A methionine in a loop, just after an arginine and a lysine, marked this site on the flagellar protein FliL from Gammaproteobacteria. Strands and a helical face made up the rest, and the binder was an antibody Fv. All structures and effects on binding described here came from computation, with none measured in an experiment.

Target sequence: MTHMVLLISALMVASAQAEEGAAPSNDVVYVELKPSFVTNYQSRKMGYLKADVTLKVKGGQTAEAVDRHKPAIRHHLVMLFSSQSAEALSSMEGKEMLKETALSEVVAALQEEGEPADVEDILFTSFIVD

Starting design: VH: QVQLVQSGAEVKKPGASVKVSCKASGYVEGGFRYNWVRQATGQGLEWMGWMNLYNGNTGYAQKFQGRVTMTRNTSISTAYMELSSLRSEDTAVYYCARYWVEEEDEEIIPKEVWGQGTTVTVSS VL: QSVLTQPPSVSAAPGQKVTISCSGSSSIDDDFDIYWYQQLPGTAPKLLIYSNNKRQSGIPDRFSGSKSGTSATLGITGLQTGDEADYYCGTYLEDDTIYQVFGGGTKLTVL

The two are predicted to dock like this:
């Protein structure tokens, strides 16, 4: 049950660096990118998508870097989401490609800032297309 | 608040090209689809095409295929529309418009903002 | 033939009501959404109504929209001299790409 426990740890690790709370560089930390992403996409209607995104990162240093650069990460992700076609979002393959591209964008954004970028996965914990 | 500020009026000769800029001021997290629409004096609105600011993808109205190019510079939040081989019937006001959505009071609300317009006059 | 057809003009006195029609051609399926725009003299268009009948933020409730099949209507009650403008219906369609289509526009005169 690794997913559930780590959502809280990202904030506590970033704030504390306490004797117990410092995450070793190999520990998995889940960082939520709140609030939800809400944007239009390429659609015949004035449609929208709403996504809840969580980053699975390796180590507290990367978790802290995500928190420091959250606005830039959100900007890259919202631009990516807004570029999607209705066709891409209606298929499993298109959503899978989006996930892979989003992960790559997050890593690149952190690397541009000279930060640790040990991001293992990106999770769309909710993904609504209307 | 997002505002779109367009470049100033242009006077062109037939056969020339014009490039209109549309700069966004302020930040909105969401959607970067830009539409370009023109309006000749006393006439209706005519859609020219769209451009996505993130990836540069475009879709053009068939009437303008081969004459219109829409581009952007993301570092300065600016969209561009260039129309070539100008003729007198291209005299019009050219608008950019940006569409996005926001969540307000548990609803997803579309938002749309238009630039002030750029007058392009084509005369010999 | 125009995809969206509007009457070229309508008029009414202050305080009265007016409707503006927007008829889709028979080639449009009835799953499209109509958007209504107001263009005051010398200004850019402004979105009034989206998704057939929903008012944009800040638009007073005397503006209303409806759609039945391929026909849509903008209603304006309690007319004010400041409502004098051109009104456009519009929609998004898809062929090789998603494109926007506007009706020819309706000039509202408040007499």
């Amino acid at each position: 049950m690794t997913h559930m426990v780590l959502l809280i740890s990202a904030l506590m690790v970033a704030s504390a660096q306490a004797e117990e709370g410092a995450a070793p560089s190999n520990d998995v930390v889940y960082v939520e990118l709140k609030p939800s992403f809400v944007t239009n996409y390429q659609s015949r209607k004035m449609g929208y998508l709403k996504a809840d995104v969580t980053l699975k990162v390796k180590g507290g240093q990367t978790a802290e870097a995500v928190d420091r650069h959250k606005p830039a990460i959100r900007h890259h992700l919202v631009m990516l989401f807004s570029s999607q076609s209705a066709e891409a979002l209606s298929s499993m393959e298109g959503k899978e490609m989006l996930k892979e591209t989003a992960l790559s964008e997050v890593v690149a954004a952190l690397q541009e800032e000279g930060e640790p970028a040990d991001v293992e996965d990106i999770l769309f914990t909710s993904f609504i297309v209307d | 608040q997002v505002q779109l500020v367009q470049s100033g009026a242009e006077v062109k000769k037939p056969g020339a090209s014009v490039k209109v800029s549309c700069k966004a001021s302020g930040y909105v997290e969401g959607g970067f689809r830009y539409n370009w629409v023109r309006q000749a004096t006393g006439q209706g609105l005519e859609w020219m095409g769209w451009m996505n600011l993130y990836n540069g993808n475009t879709g053009y109205a068939q009437k303008f295929q081969g004459r219109v190019t829409m581009t952007r510079n993301t570092s300065i939040s600016t969209a561009y529309m260039e129309l070539s081989s100008l003729r007198s019937e291209d005299t019009a006001v050219y608008y950019c418009a940006r569409y996005w959505v926001e969540e307000e009071d548990e609803e997803i609300i579309p938002k749309e903002v238009w630039g002030q317009g750029t007058t392009v006059t084509v005369s010999s | 033939q125009s995809v969206l057809t509007q009457p070229p003009s309508v008029s009414a006195a202050p305080g009265q009501k007016v409707t503006i029609s927007c008829s889709g051609s028979s080639s449009i399926d009835d799953d499209f959404d109509i958007y209504w725009y107001q263009q005051l003299p010398g200004t850019a268009p402004k979105l009034l109504i989206y998704s057939n009948n929903k008012r944009q933020s800040g638009i007073p409730d005397r503006f209303s929209g409806s759609k039945s099949g391929t026909s849509a209507t903008l209603g304006i009650t309690g007319l004010q001299t400041g409502d004098e403008a051109d009104y456009y219906c519009g929609t998004y369609l898809e062929d090789d790409t998603i494109y926007q289509v506007f009706g020819g526009g309706t000039k509202l005169t408040v007499l």

The prefixes H: and L: mark the binder's heavy and light chains, each numbered sequentially; target residues have no prefix. Initially, CDR-H1 and CDR-H2 met the helices, CDR-H3 lay across the strands and Met46, and the light chain faced Arg44, Lys45 and Met46. Each variant was built on and compared with the reference, the best design so far.

## Variant 1: CDR-H3 and CDR-L3

H:E103V with L:I98T underperformed the starting design in silico and was dropped. H:Glu103 had formed a salt bridge with Lys50, whereas valine only rested against Val38. The smaller, polar L:Thr98 gave up isoleucine's packing along Gln42, Ser43 and Arg44. Either loss could have mattered.

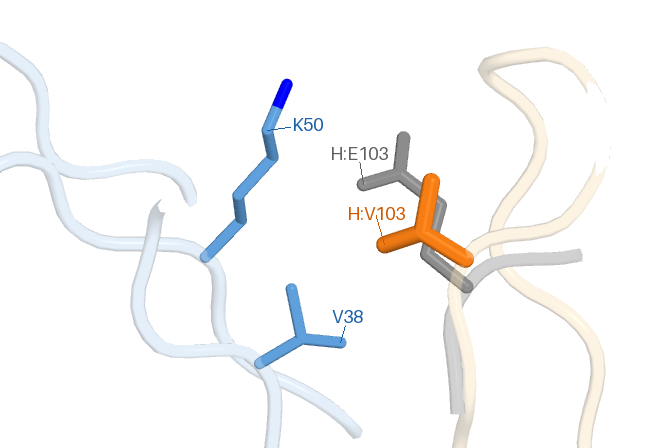
H:E103V beside Val38 and Lys50, with the old side chain gray, the new one orange and target residues blue. Dashes in these pictures mark polar contacts in a single prediction; the description keeps to bonds found in a majority of the models.

## Variant 2: CDR-H3 and CDR-L3

Together, H:P110F and L:Y92Q outperformed the reference in silico, and both were kept. H:Phe110 packed against Met46 as proline had, while L:Gln92 only grazed Ser43 and Arg44, losing tyrosine's packing on Arg44 and Met46. An aromatic face suits methionine's polarizable sulfur and may have supplied the gain, though neither mutation was tested alone.

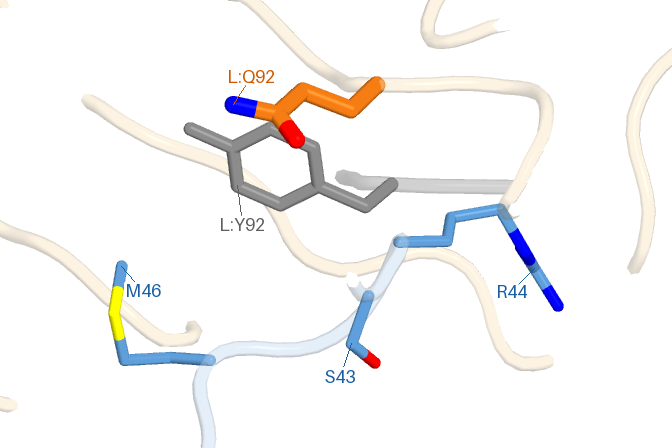
L:Y92Q near Ser43, Arg44 and Met46.

## Variant 3: CDR-H1 and CDR-L1

H:G31Y plus L:Y35A ran about level with the reference in silico and was not adopted. H:Tyr31 replaced glycine's backbone hydrogen bond to Asn40 with packing. L:Ala35 no longer reached Met46, but L:Gln92 and L:Glu94 gained contact with that methionine, perhaps compensating.

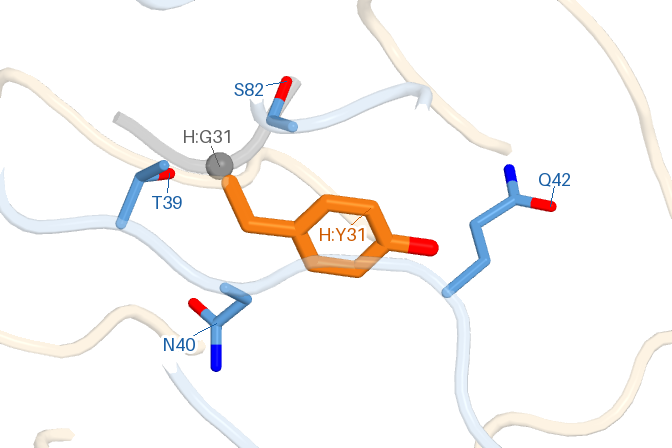
H:G31Y with Thr39, Asn40, Gln42 and Ser82.

## Variant 4: CDR-L1 and CDR-L3

With L:D31G and L:D95N, performance in silico hardly changed, so the reference stood. Glycine lost L:Asp31's salt bridge to Arg44 and its backbone hydrogen bond and packing with Lys45; L:Asn95 lost a marginal contact with Arg44. Exposed salt bridges compete with water, which might explain the tolerance.

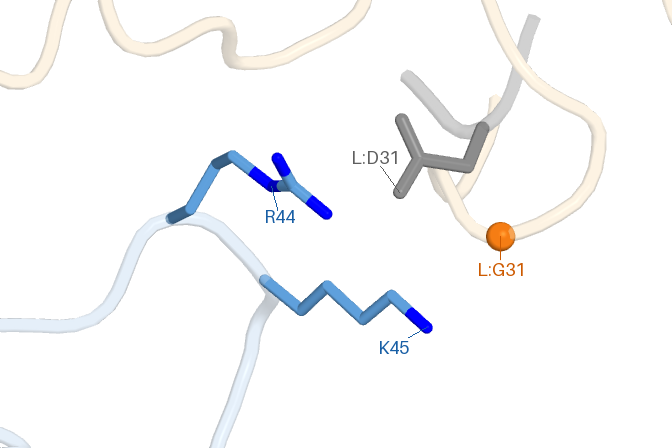
L:D31G beside Arg44 and Lys45.

## Variant 5: CDR-L1 and CDR-L2

The pair L:Y35V and L:S51A roughly matched the reference in silico and was set aside. Both positions lost contact with Met46, which serine had only brushed. New backbone hydrogen bonds from L:Glu94 and L:Asp95 to Ser43 may have offset the missing tyrosine ring.

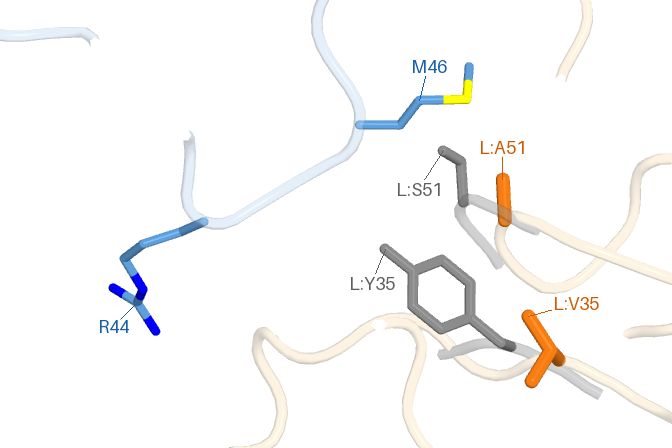
L:Y35V and L:S51A near Arg44 and Met46.

## Variant 6: CDR-H3 and CDR-L3

Combining H:I108V with L:D95N made no clear difference in silico, and neither was retained. The shorter H:Val108 still packed against Tyr48 and also met Val38, consistent with a conservative hydrophobic swap. L:Asn95 again gave up only a faint contact with Arg44.

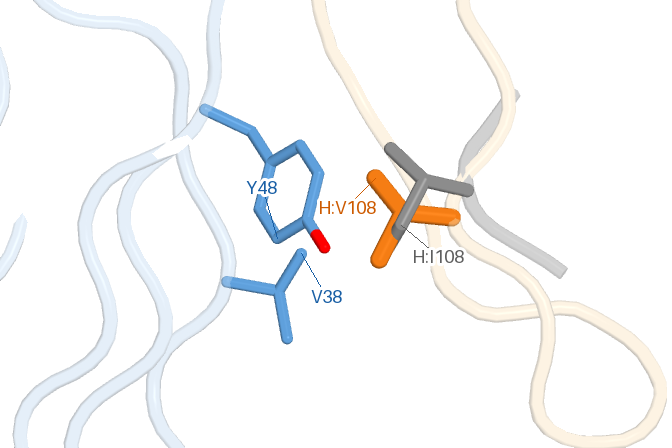
H:I108V beside Val38 and Tyr48.

## Variant 7: CDR-H1

The variant carrying H:V28T and H:R33W outperformed the reference in silico and replaced it. Neither residue at H:28 made steady contact, nor had H:Arg33. H:Trp33, however, packed against Tyr41, Gln42 and Ser82 and hydrogen-bonded to Ser82, including its backbone. Nearby, H:Trp50 reached Gln42 and H:Asn52 reached Ser83. The indole, offering both a broad surface and a hydrogen-bond donor, was the likelier contributor, although it was not isolated.

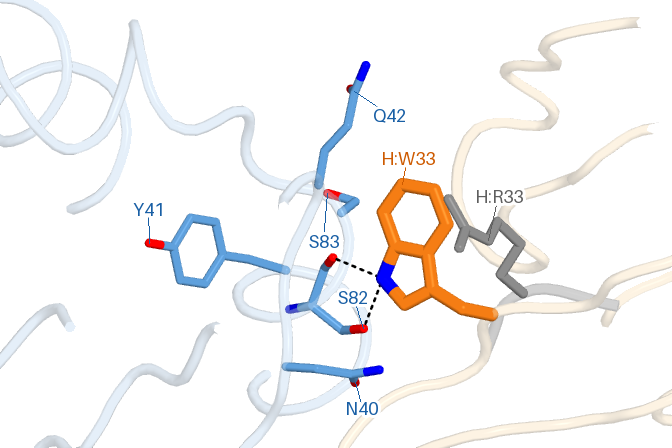
H:R33W among Asn40, Tyr41, Gln42, Ser82 and Ser83.

## Variant 8: CDR-H2 and CDR-H3

In silico, H:L53R with H:V101L underperformed, leaving the reference unchanged. H:Arg53 lost leucine's light touch on the hydrophobic Met79. H:Leu101 kept Asn40 but traded Thr39 for Tyr48, and H:Tyr99 lost its backbone hydrogen bond to Asn40. The longer side chain may have shifted CDR-H3 against the strand.

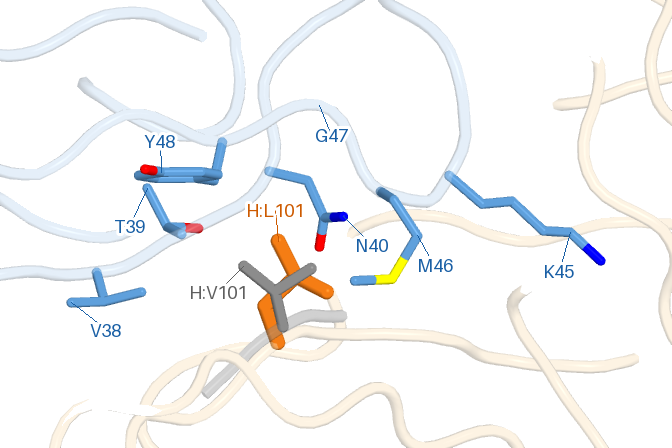
H:V101L with Thr39, Asn40, Met46 and Tyr48.

## Variant 9: CDR-H3 and CDR-L3

H:W100L and L:Q92K jointly outperformed the reference in silico and were carried forward. Position H:100 only skimmed Asn40, before and after. Glutamine at L:92 had by then engaged both Arg44 and Lys45; lysine held Arg44 alone, through packing and a backbone hydrogen bond. Elsewhere, H:Glu29 and H:Gly30 gained backbone hydrogen bonds to Thr39 and Asn40, respectively. Better seating of CDR-H1 may have helped, since the local contacts offered no clear explanation.

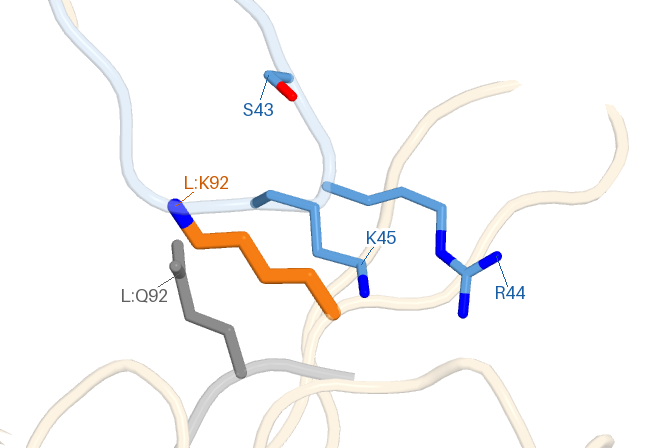
L:Q92K beside Ser43, Arg44 and Lys45.

## Variant 10: CDR-H1 and light framework

H:G30R paired with L:Y50R underperformed by a wide margin in silico and was discarded. H:Arg30 lost glycine's backbone hydrogen bond to Asn40, while H:Glu29 lost its bond to Thr39 and H:Tyr27 left His75. L:Arg50 preserved packing on Met46, so suspicion fell mainly on bulk where CDR-H1 approached the target closely.

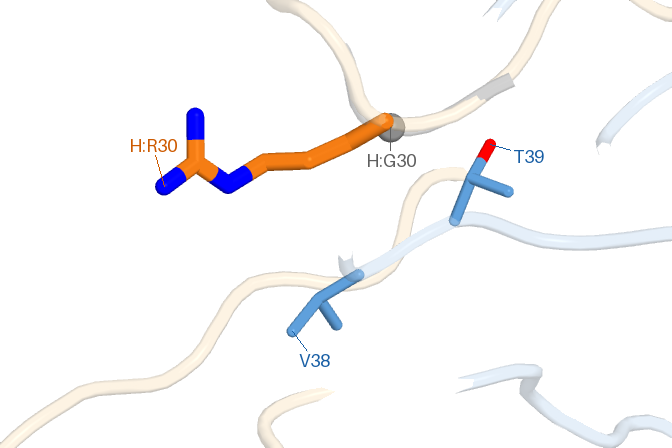
H:G30R near Val38 and Thr39.

## Variant 11: CDR-H3 and CDR-L1

With H:F110L and L:Y35F, the design greatly underperformed in silico, and the reference stayed. H:Phe110 had covered Met46, Gly47 and Tyr48, but leucine reached only Met46. L:Phe35 scarcely met Met46, and the backbone bonds of H:Glu29 and H:Gly30 disappeared. Because variants with alanine or valine at L:35 had been tolerated, losing the ring at H:110 seemed the likelier cause.

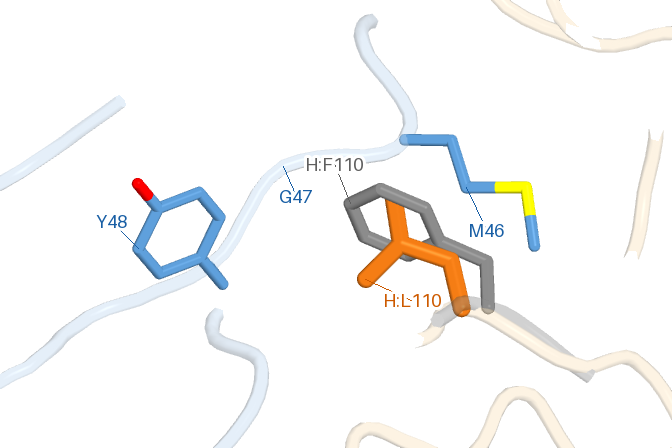
H:F110L beside Met46, Gly47 and Tyr48.

## Variant 12: CDR-H1

The combination of H:E29D and H:F32H underperformed heavily in silico and was rejected. Aspartate kept glutamate's contacts, including the Arg74 salt bridge. H:His32 retained Met79 but lost phenylalanine's packing on Val78 and Ser82 and its backbone hydrogen bond to Ser82; H:Tyr27 also left His75. A smaller, polar ring probably suited this hydrophobic patch less well, though the shorter acid could also have pulled on the loop.

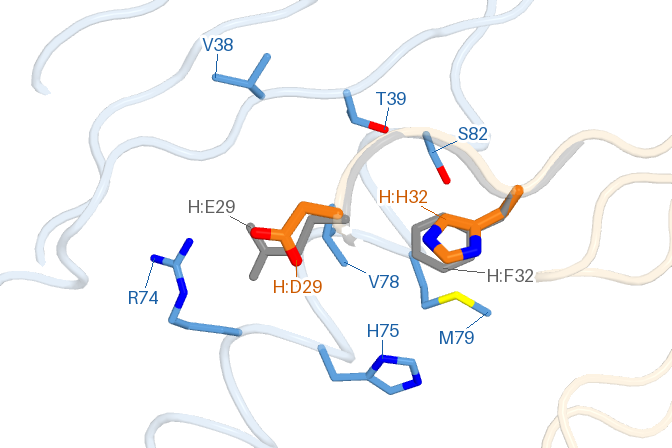
H:F32H and H:E29D with Arg74, His75, Val78, Met79 and Ser82.

## Variant 13: CDR-H1 and CDR-H2

Introducing H:Y27L and H:L53I made the design underperform sharply in silico, so neither was kept. H:Leu27 lost tyrosine's hydrogen bond and packing with His75, and H:Ile53 had only a tenuous hold on Met79. H:Glu29 and H:Gly30 lost their backbone bonds too, suggesting that the tyrosine had helped anchor CDR-H1.

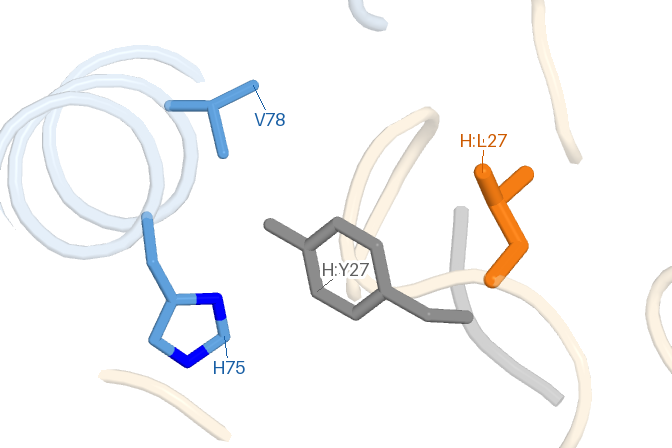
H:Y27L near His75 and Val78.

## Variant 14: CDR-H1

H:Y27F alongside H:G30H strongly underperformed the reference in silico and went no further. Lacking the hydroxyl, H:Phe27 made no steady contact with His75. H:His30, like arginine earlier, forfeited the backbone bond to Asn40. Either mutation could have unseated the loop.

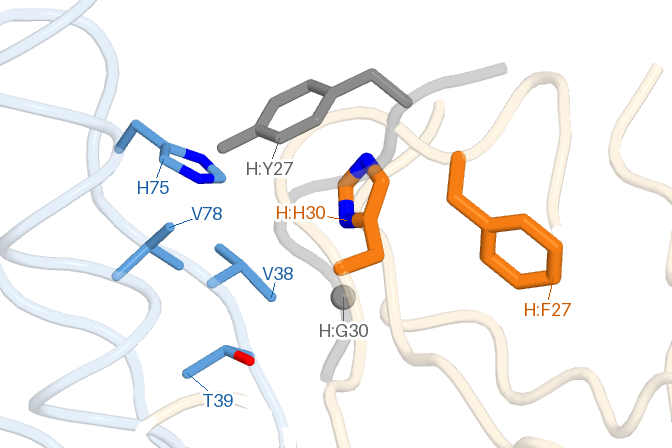
H:G30H and H:Y27F with Val38, Thr39, His75 and Val78.

## Variant 15: CDR-L1 and CDR-L3

When L:D31Q was combined with L:K92E, the variant underperformed in silico and was dropped. L:Gln31 lost aspartate's salt bridge to Lys45 and backbone bond to Arg44. L:Glu92 packed against both residues but exchanged its Arg44 hydrogen bond for one to the Lys45 backbone, and L:Asp29 lost its Arg44 salt bridge. Since glycine at L:31 had been tolerated, the added acid may have disturbed an already acidic surface.

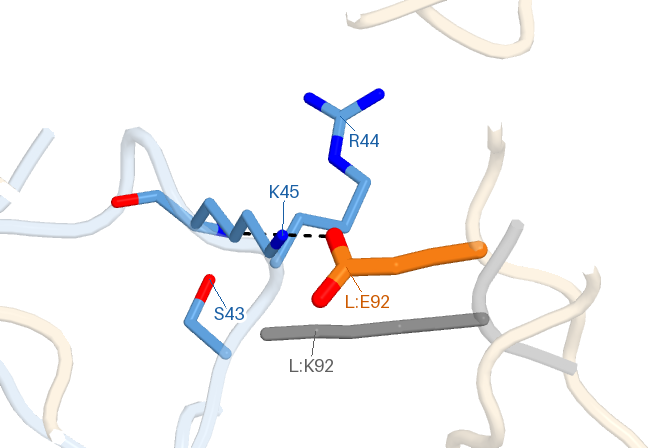
L:K92E beside Ser43, Arg44 and Lys45.

## Variant 16: CDR-H2 and CDR-H3

H:W50P plus H:V101H underperformed in silico, and the reference held. H:His101 gained a hydrogen bond to Asn40 and packing on Met46 but surrendered Val38 and Thr39. Position H:50 remained marginal at Gln42, yet H:Trp33 lost packing on Ser82 and Ser83, possibly because H:Trp50 had supported it.

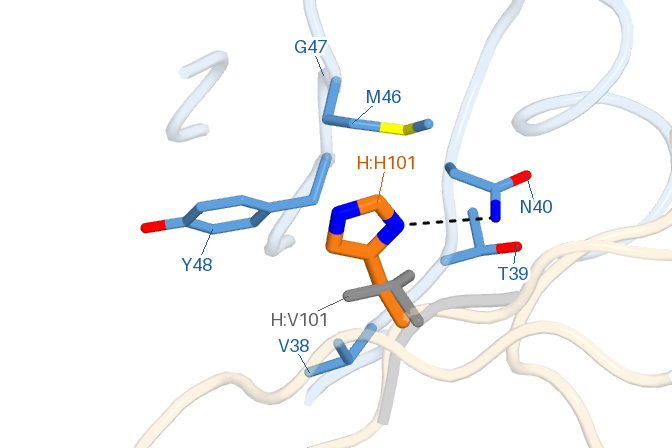
H:V101H among Val38, Thr39, Asn40, Met46 and Tyr48.

## The resulting design

Variant 9 was the best overall and far outperformed the start in silico. It carried H:V28T, H:R33W, H:W100L, H:P110F and L:Y92K, the last by way of glutamine.

Final design: VH: QVQLVQSGAEVKKPGASVKVSCKASGYTEGGFWYNWVRQATGQGLEWMGWMNLYNGNTGYAQKFQGRVTMTRNTSISTAYMELSSLRSEDTAVYYCARYLVEEEDEEIIFKEVWGQGTTVTVSS VL: QSVLTQPPSVSAAPGQKVTISCSGSSSIDDDFDIYWYQQLPGTAPKLLIYSNNKRQSGIPDRFSGSKSGTSATLGITGLQTGDEADYYCGTKLEDDTIYQVFGGGTKLTVL

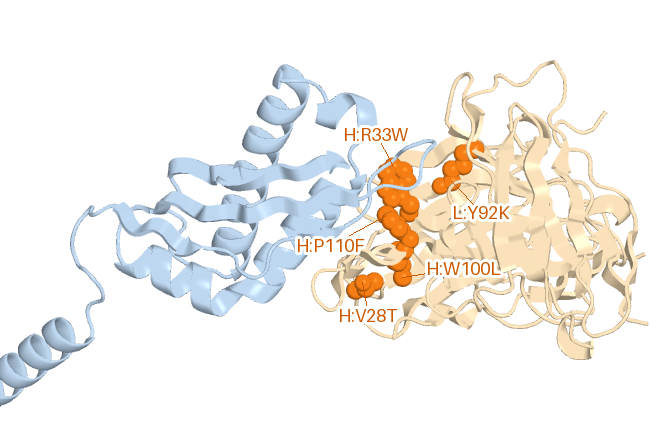
The final complex, with the target pale blue, the binder pale orange and side chains that differ from the start as orange spheres.

## What the predictions favored

Mutations came in pairs, so preferences at single positions remained inferences. The predictions favored heavy-chain aromatics: H:Phe110 over Met46, Gly47 and Tyr48, H:Trp33 between Gln42 and Ser82, H:Phe32 on Val78 and Met79, and the hydrogen-bonding H:Tyr27 at His75. Along Val38 to Asn40, they favored the tiny H:Gly30 and compact H:Val101, with an acid at H:103 for Lys50. At L:92, lysine fared best despite the basic loop opposite.

Smaller residues were tolerated at L:31, L:35 and H:108. The changes to avoid, judging by predicted binding, were added bulk at H:30 or H:101, smaller replacements for the rings at H:27, H:32 and H:110, and an acid at L:92 chosen on charge alone.